Reading a nanobody interface with a Thermodesulfobium peptidase domain protein

A lysine stands out at this site. It sits in a loop just past a beta strand, with a hydrophobic patch and a pair of arginines for neighbours. It belongs to our target, the peptidase S24 and S26 domain protein from Thermodesulfobium, and our binder is a nanobody. The structures are computed, so every effect on binding is a prediction rather than a measurement.

Here is the target: MQRTGFPSPARNYEKLDLDFNKLLIDSPSSTFFFKTKRDYKELGLKNGDIIIVDRSKNPKKSVLSVVLLDGRLTIKDTSDIKPETEIFGKITYVIRKL

And here is the starting nanobody: QVQLVESGGGLVQAGGSLRLSCAVSGRLSSTSYVGWFRQAPGKEREFVATINWSDGSALYADSVKGRFTISRDTAKNMVFLQMNSLKIEDTALYYCAVDTNEDLFNPYLPRAYDYWGQGTQVTVSS

Modelled complex:
């Protein structure tokens, strides 16, 4: 039995090997999370959402990203920023607790 | 603008206790966090604990859970770190930091905190 996962390895119903690190993270050393502190209504984000951010990706199209504006990290669609704006990383997932 | 002044550091024997204080100058909002980070020589700054200014909910690094307690006094604009059962590996320069970002939050990332104190030294001897 070789097992890793959320509770403990080695169960029959554990054919589903649910490991959120494996499901959500391509590159752990470049991946960060943030929790939103407000709604971003035009972006479809709500206060309290968890966003998974990958710094190894270079978002070149209209995607959500964490960017640096005026010394602060915030969330923008890359179509709404100037080309010289520093991008912290691409948002790859949004996780919302209902 | 926020200014932070730490105090309460010192030399203590392993197993002993210290209480650090952080005096905050300036206005904090309901979404602000005040945290403690530490840095040992030759190492990167690491997260210790943080507290939500408004509701007092706290997060701790695994290495300090059960030994350290963060608290705040909103009337005095202060944050405290009670450090019990100190170990030699707790030796570090301890920084108070504030997250005033109103858009997003990462309590573990030093870059997410926008104001920092000068630090107070904690040295734990055997």
């Amino acid at each position: 039995m070789q097992r890793t996962g959320f509770p403990s390895p080695a169960r029959n119903y554990e054919k589903l090997d649910l490991d959120f690190n494996k499901l959500l993270i391509d590159s752990p050393s470049s991946t960060f999370f943030f929790k939103t502190k407000r709604d971003y209504k035009e972006l479809g984000l709500k206060n309290g959402d968890i966003i998974i951010v990958d710094r190894s990706k270079n978002p070149k199209k209209s995607v959500l990203s964490v960017v640096l504006l005026d010394g602060r990290l915030t969330i923008k669609d890359t179509s709404d920023i100037k080309p010289e704006t520093e991008i912290f990383g691409k948002i790859t997932y949004v996780i919302r607790k209902l | 603008q926020v200014q932070l002044v730490e105090s309460g550091g010192g030399l203590v024997q392993a197993g002993g206790s210290l209480r650090l204080s952080c005096a905050v100058s300036g206005r904090l909002s309901s979404t602000s966090y005040v945290g403690w980070f530490r840095q040992a020589p030759g190492k990167e700054r690491e997260f210790v604990a943080t507290i939500n200014w408004s509701d007092g909910s706290a997060l701790y690094a695994d290495s300090v859970k059960g030994r350290f307690t963060i608290s705040r006094d909103t009337a005095k604009n202060m944050v405290f770190l009670q450090m019990n059962s100190l170990k030699i590996e707790d030796t570090a320069l301890y920084y108070c930091a504030v997250d005033t970002n109103e858009d997003l939050f990462n309590p573990y990332l030093p870059r997410a905190y926008d104001y920092w104190g000068q630090g107070t030294q904690v040295t734990v001897s055997s």

We number each chain sequentially, without an antibody scheme. That lysine is the target's K37, met by the binder's T31 and Y33 in CDR1 and a salt bridge from D99 in CDR3. Further along CDR3, D103 pairs with target R38, while L104 and L109 cover the patch around target F34. We compare each design with the best so far, called the reference, and carry edits forward only when they improve on it.

We begin in CDR3 with E102P, and this binder is predicted to stick about as well as the reference. The glutamate only grazes target K37, R38 and R72. Proline rests against R72, but binder D103 loses its backbone hydrogen bond to target Y40. Perhaps the two effects cancel. The reference stays.

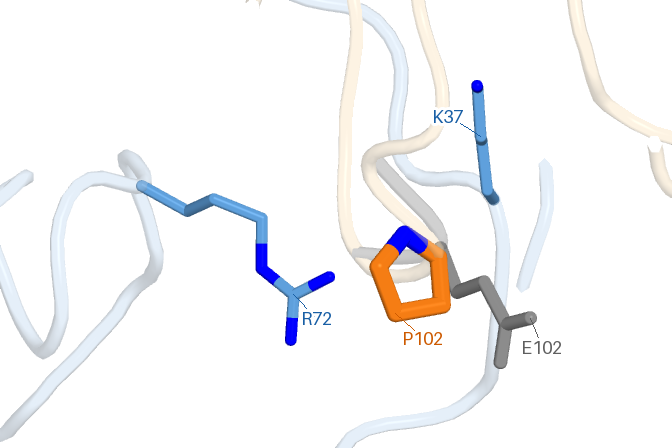
E102P near target K37 and R72, with the old side chain gray, the new one orange and target residues blue. Here and below, any dashes link polar atoms that lie close in one sampled model; the description keeps to bonds found in a majority of the models.

R111L, also in CDR3, seems to help predicted binding. The arginine hardly reaches target L68, L73 and E86, whereas leucine settles onto L73 and F88. A nonpolar side chain probably suits this greasy surface better than a charged one. This becomes the reference.

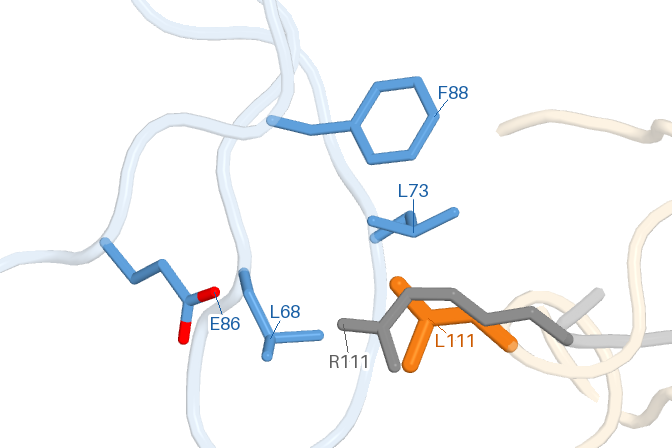
R111L beside target L68, L73, E86 and F88.

With T100W+N101I, predicted affinity falls far below the reference. These CDR3 positions give up hydrogen bonds to target R72, K37 and the L73 backbone. Tryptophan finds no steady partner, and isoleucine leans on R72, which loses its salt bridge to binder D114. Dismantling that polar network likely explains the drop.

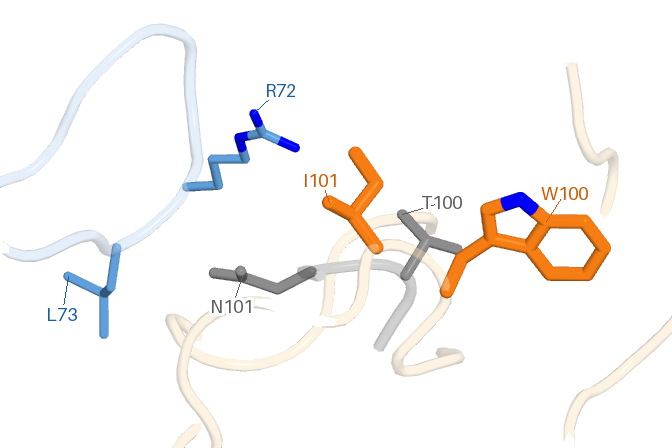
T100W+N101I with target R72 and L73.

L109V+D114N is unfavorable for modelled binding. The shorter valine keeps target F32 and F88 but no longer reaches F34. Neutral asparagine cannot make the salt bridge to target R72, and binder T100 loses its hydrogen bond there too. Either edit could be responsible.

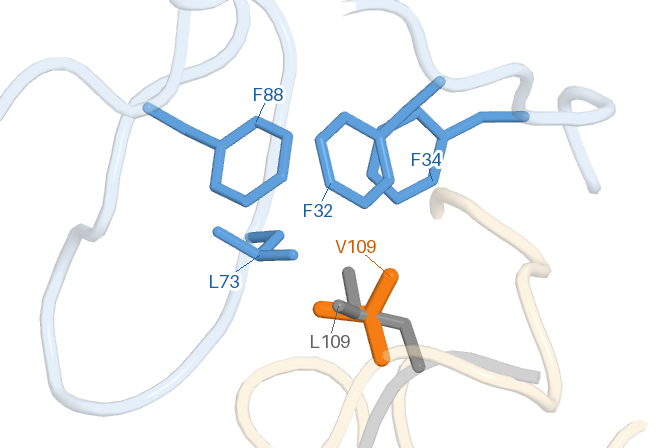
L109V among target F32, F34, L73 and F88.

The binder bearing E102P+P107Q is predicted to stick better than the reference. Proline again lies against target R72, while CDR3 position 107 has no steady target contact before or after. Since E102P alone was neutral on an earlier reference, P107Q or the combination may matter, but the contacts don't show how. We carry both forward.

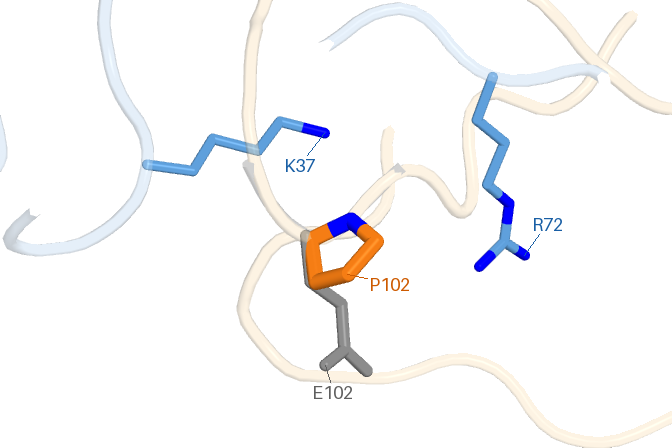
E102P alongside target K37 and R72.

F105D+D114W seems to hurt predicted binding badly. Aspartate at 105 keeps the backbone pairing with target K35 and adds contacts there and at F34, but the phenylalanine's packing against target K37 goes, as does binder T31's hold on that lysine. Tryptophan trades the salt bridge with target R72 for contact with G71. The losses apparently outweigh the gains.

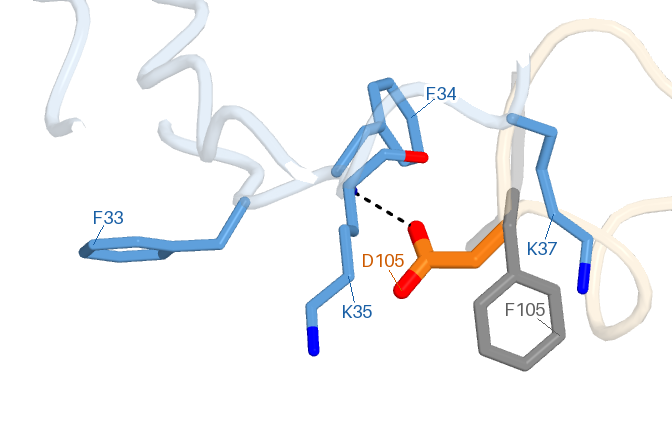
F105D with target F33, F34, K35 and K37.

For P102I+A112S, computed affinity is diminished. Isoleucine only brushes target R72, where proline sat snugly, and binder Y33 slips off target K37. Serine, like the alanine it replaces, stays at the fringe of target L73. The lost packing may be the cost.

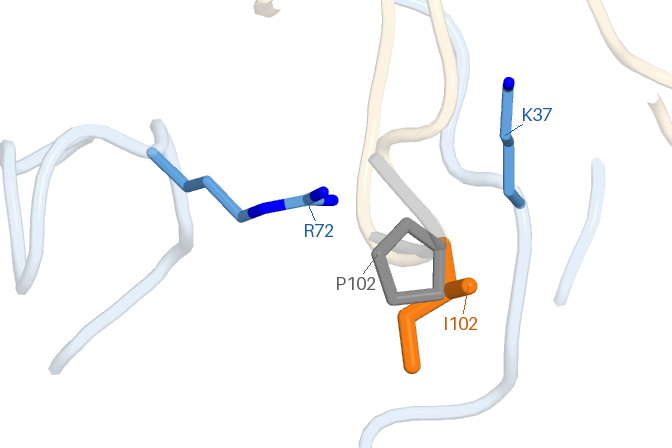
P102I near target K37 and R72.

P102Y+N106V is strongly unfavorable for predicted binding. Tyrosine gives up the packing against target R72. Valine still touches target F34, but its side chain cannot hydrogen bond to the F33 backbone as asparagine did, and binder L109 loses F34. Binder Y108 picks up contacts with target F32 and F33, evidently too little to compensate.

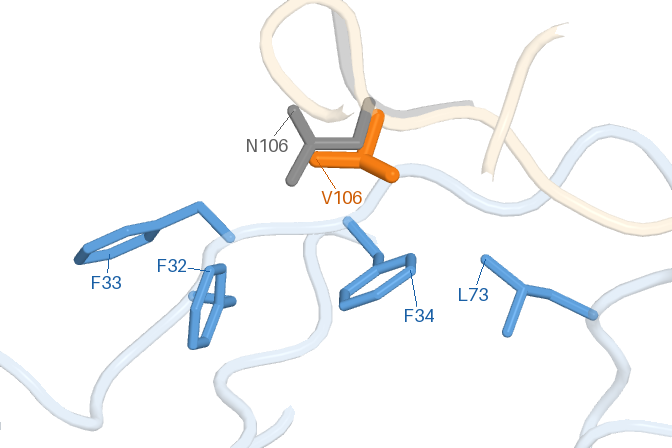
N106V with target F32, F33, F34 and L73.

The binder carrying T31S+N101Y is expected to stick far worse than the reference. In CDR1, serine keeps the backbone hydrogen bond to target K37 but, lacking threonine's methyl group, loses the packing. Tyrosine bonds to the target backbone at G71 instead of L73. Both replacements of N101 lose that L73 bond, which suggests it matters, though neither was tried alone.

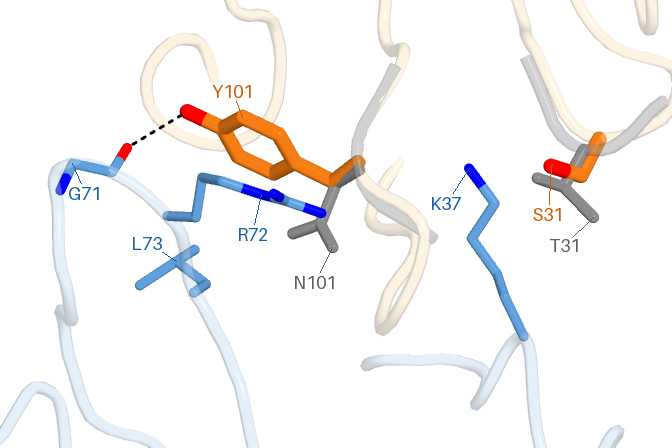
T31S+N101Y with target K37, G71, R72 and L73.

D103Q+L104N seems to hurt modelled binding severely. In the reference, D103 bridges to target R38 and hydrogen bonds to T74 and the K37 backbone, while L104 nestles among target F34, T36, V66, L73, T74 and I75. The edited binder cannot be placed reliably, plausibly because a charge is gone and a polar amide faces a hydrophobic pocket.

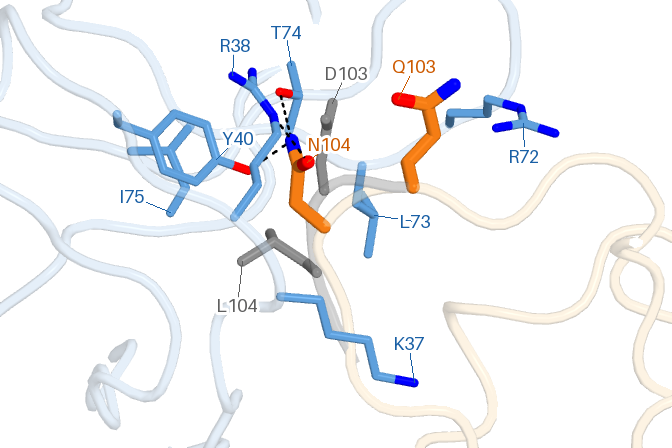
D103Q+L104N with target residues including K37, R38, T74 and I75.

With Y33G+T100S, predicted affinity drops below the reference. Serine preserves threonine's hydrogen bond to target R72. Glycine, though, removes the ring that lay against target K37, and binder T31 stops packing there too. That points toward the CDR1 edit without isolating it.

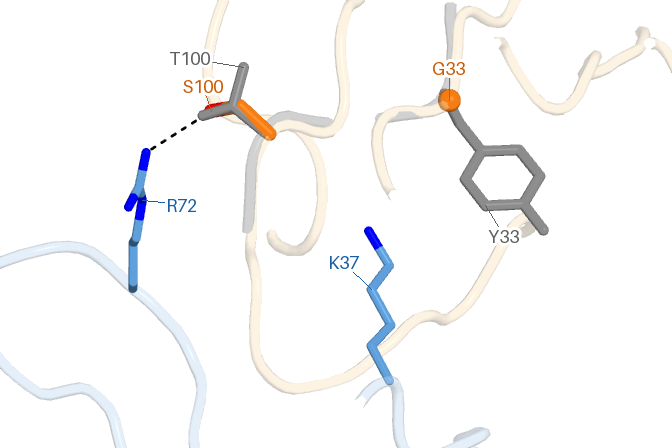
Y33G+T100S near target K37 and R72.

D103E+N106V is highly unfavorable for computed binding, and the binder finds no convincing position on the target. Glutamate keeps the charge, but may be too long to meet target R38 and T74 as aspartate does. Valine again removes the amide that bonds to the target F33 backbone, so we cannot assign the loss to either edit alone.

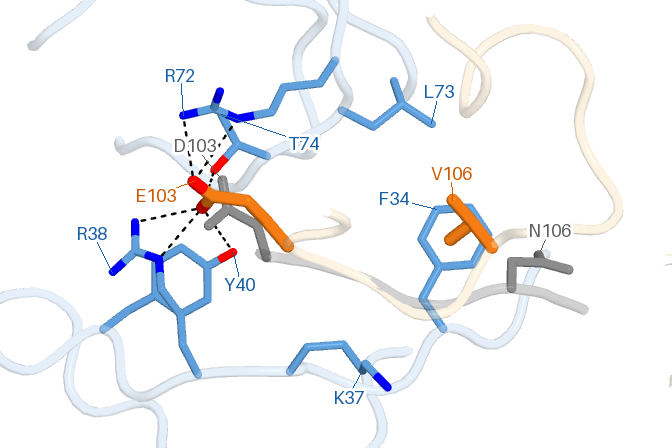
D103E+N106V with target residues including F34, K37, R38 and T74.

The binder bearing Y108D+P110L is predicted to stick better than the reference. Neither CDR3 position touches the target steadily, before or after, so direct contacts don't explain the gain. Replacing a proline might let the loop settle differently, but that is a guess. Both edits join the reference.

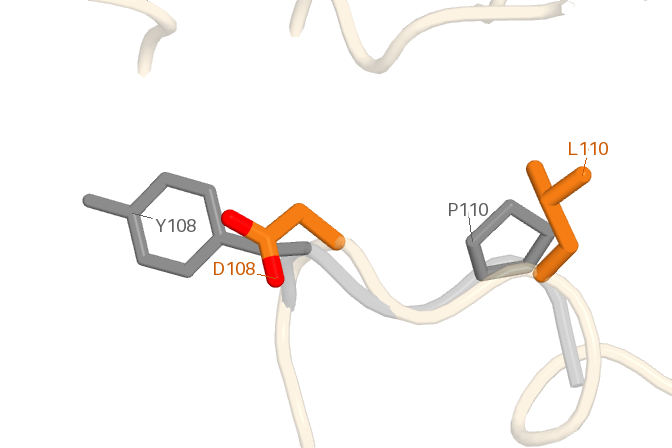
Y108D+P110L, with no target residue close enough to draw.

L104W+L111F seems to hurt predicted binding greatly. The leucines fit against the target's strands, L104 around F34 and V66, and L111 on L68, L73 and F88. With the aromatic pair, no dependable arrangement emerges. Both replacements are hydrophobic, so bulk or shape is the likely trouble.

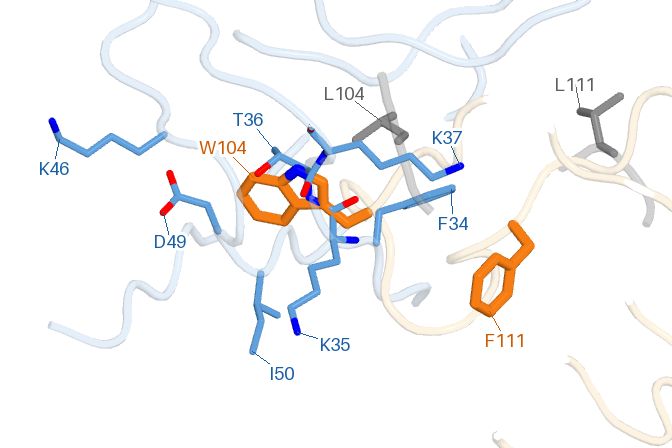
L104W+L111F laid onto the reference's pose, with target residues including F34, K35, T36 and K37.

For D103E+L104T, modelled affinity is sharply diminished, and where the binder sits becomes uncertain. The longer acid may again fit poorly between target R38 and T74, while threonine is probably too small and polar for leucine's pocket by target V66 and I75.

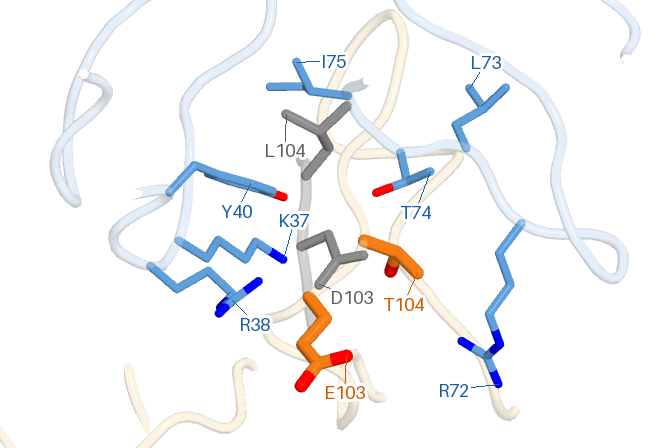
D103E+L104T with target residues including R38, L73, T74 and I75.

L111N is very unfavorable for predicted binding. Leucine covers target L68, L73 and F88, and with asparagine we get no trustworthy complex. This edit stands alone and agrees with the earlier comparison against arginine, so the position appears to need a nonpolar side chain.

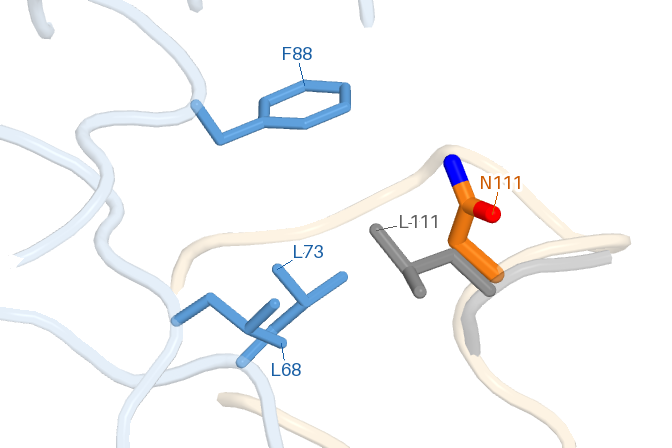
L111N laid onto the reference's pose, beside target L68, L73 and F88.

Our best design therefore carries E102P+P107Q+Y108D+P110L+L111, the last of these coming from R111L. It is predicted to bind far better than the start, through a confidently modelled interface.

Here is its sequence: QVQLVESGGGLVQAGGSLRLSCAVSGRLSSTSYVGWFRQAPGKEREFVATINWSDGSALYADSVKGRFTISRDTAKNMVFLQMNSLKIEDTALYYCAVDTNPDLFNQDLLLAYDYWGQGTQVTVSS

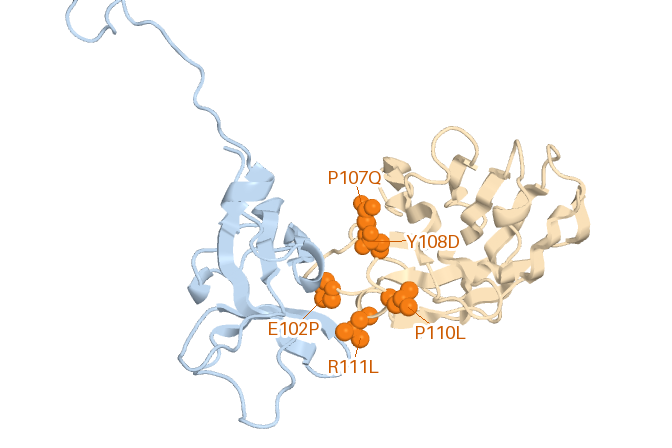
The final complex, with the target pale blue, the binder pale orange and the changed side chains as orange spheres.

So what does this target want? The predictions favor leucines at binder positions 104, 109 and 111 over the hydrophobic strands, with the cleanest evidence at 111. They favor surrounding target K37 with binder T31, Y33, D99 and F105, answering target R38 with a short acid at 103, and meeting target R72 with a hydroxyl at 100, proline at 102 and aspartate at 114. Asparagines at binder 101 and 106 bond to the target backbone. Most edits came in pairs, so individual roles are inferred, but the predictions argue against polar or oversized residues in place of those leucines, against removing the acids that meet the arginines, and against trading hydrogen bonds for bulk.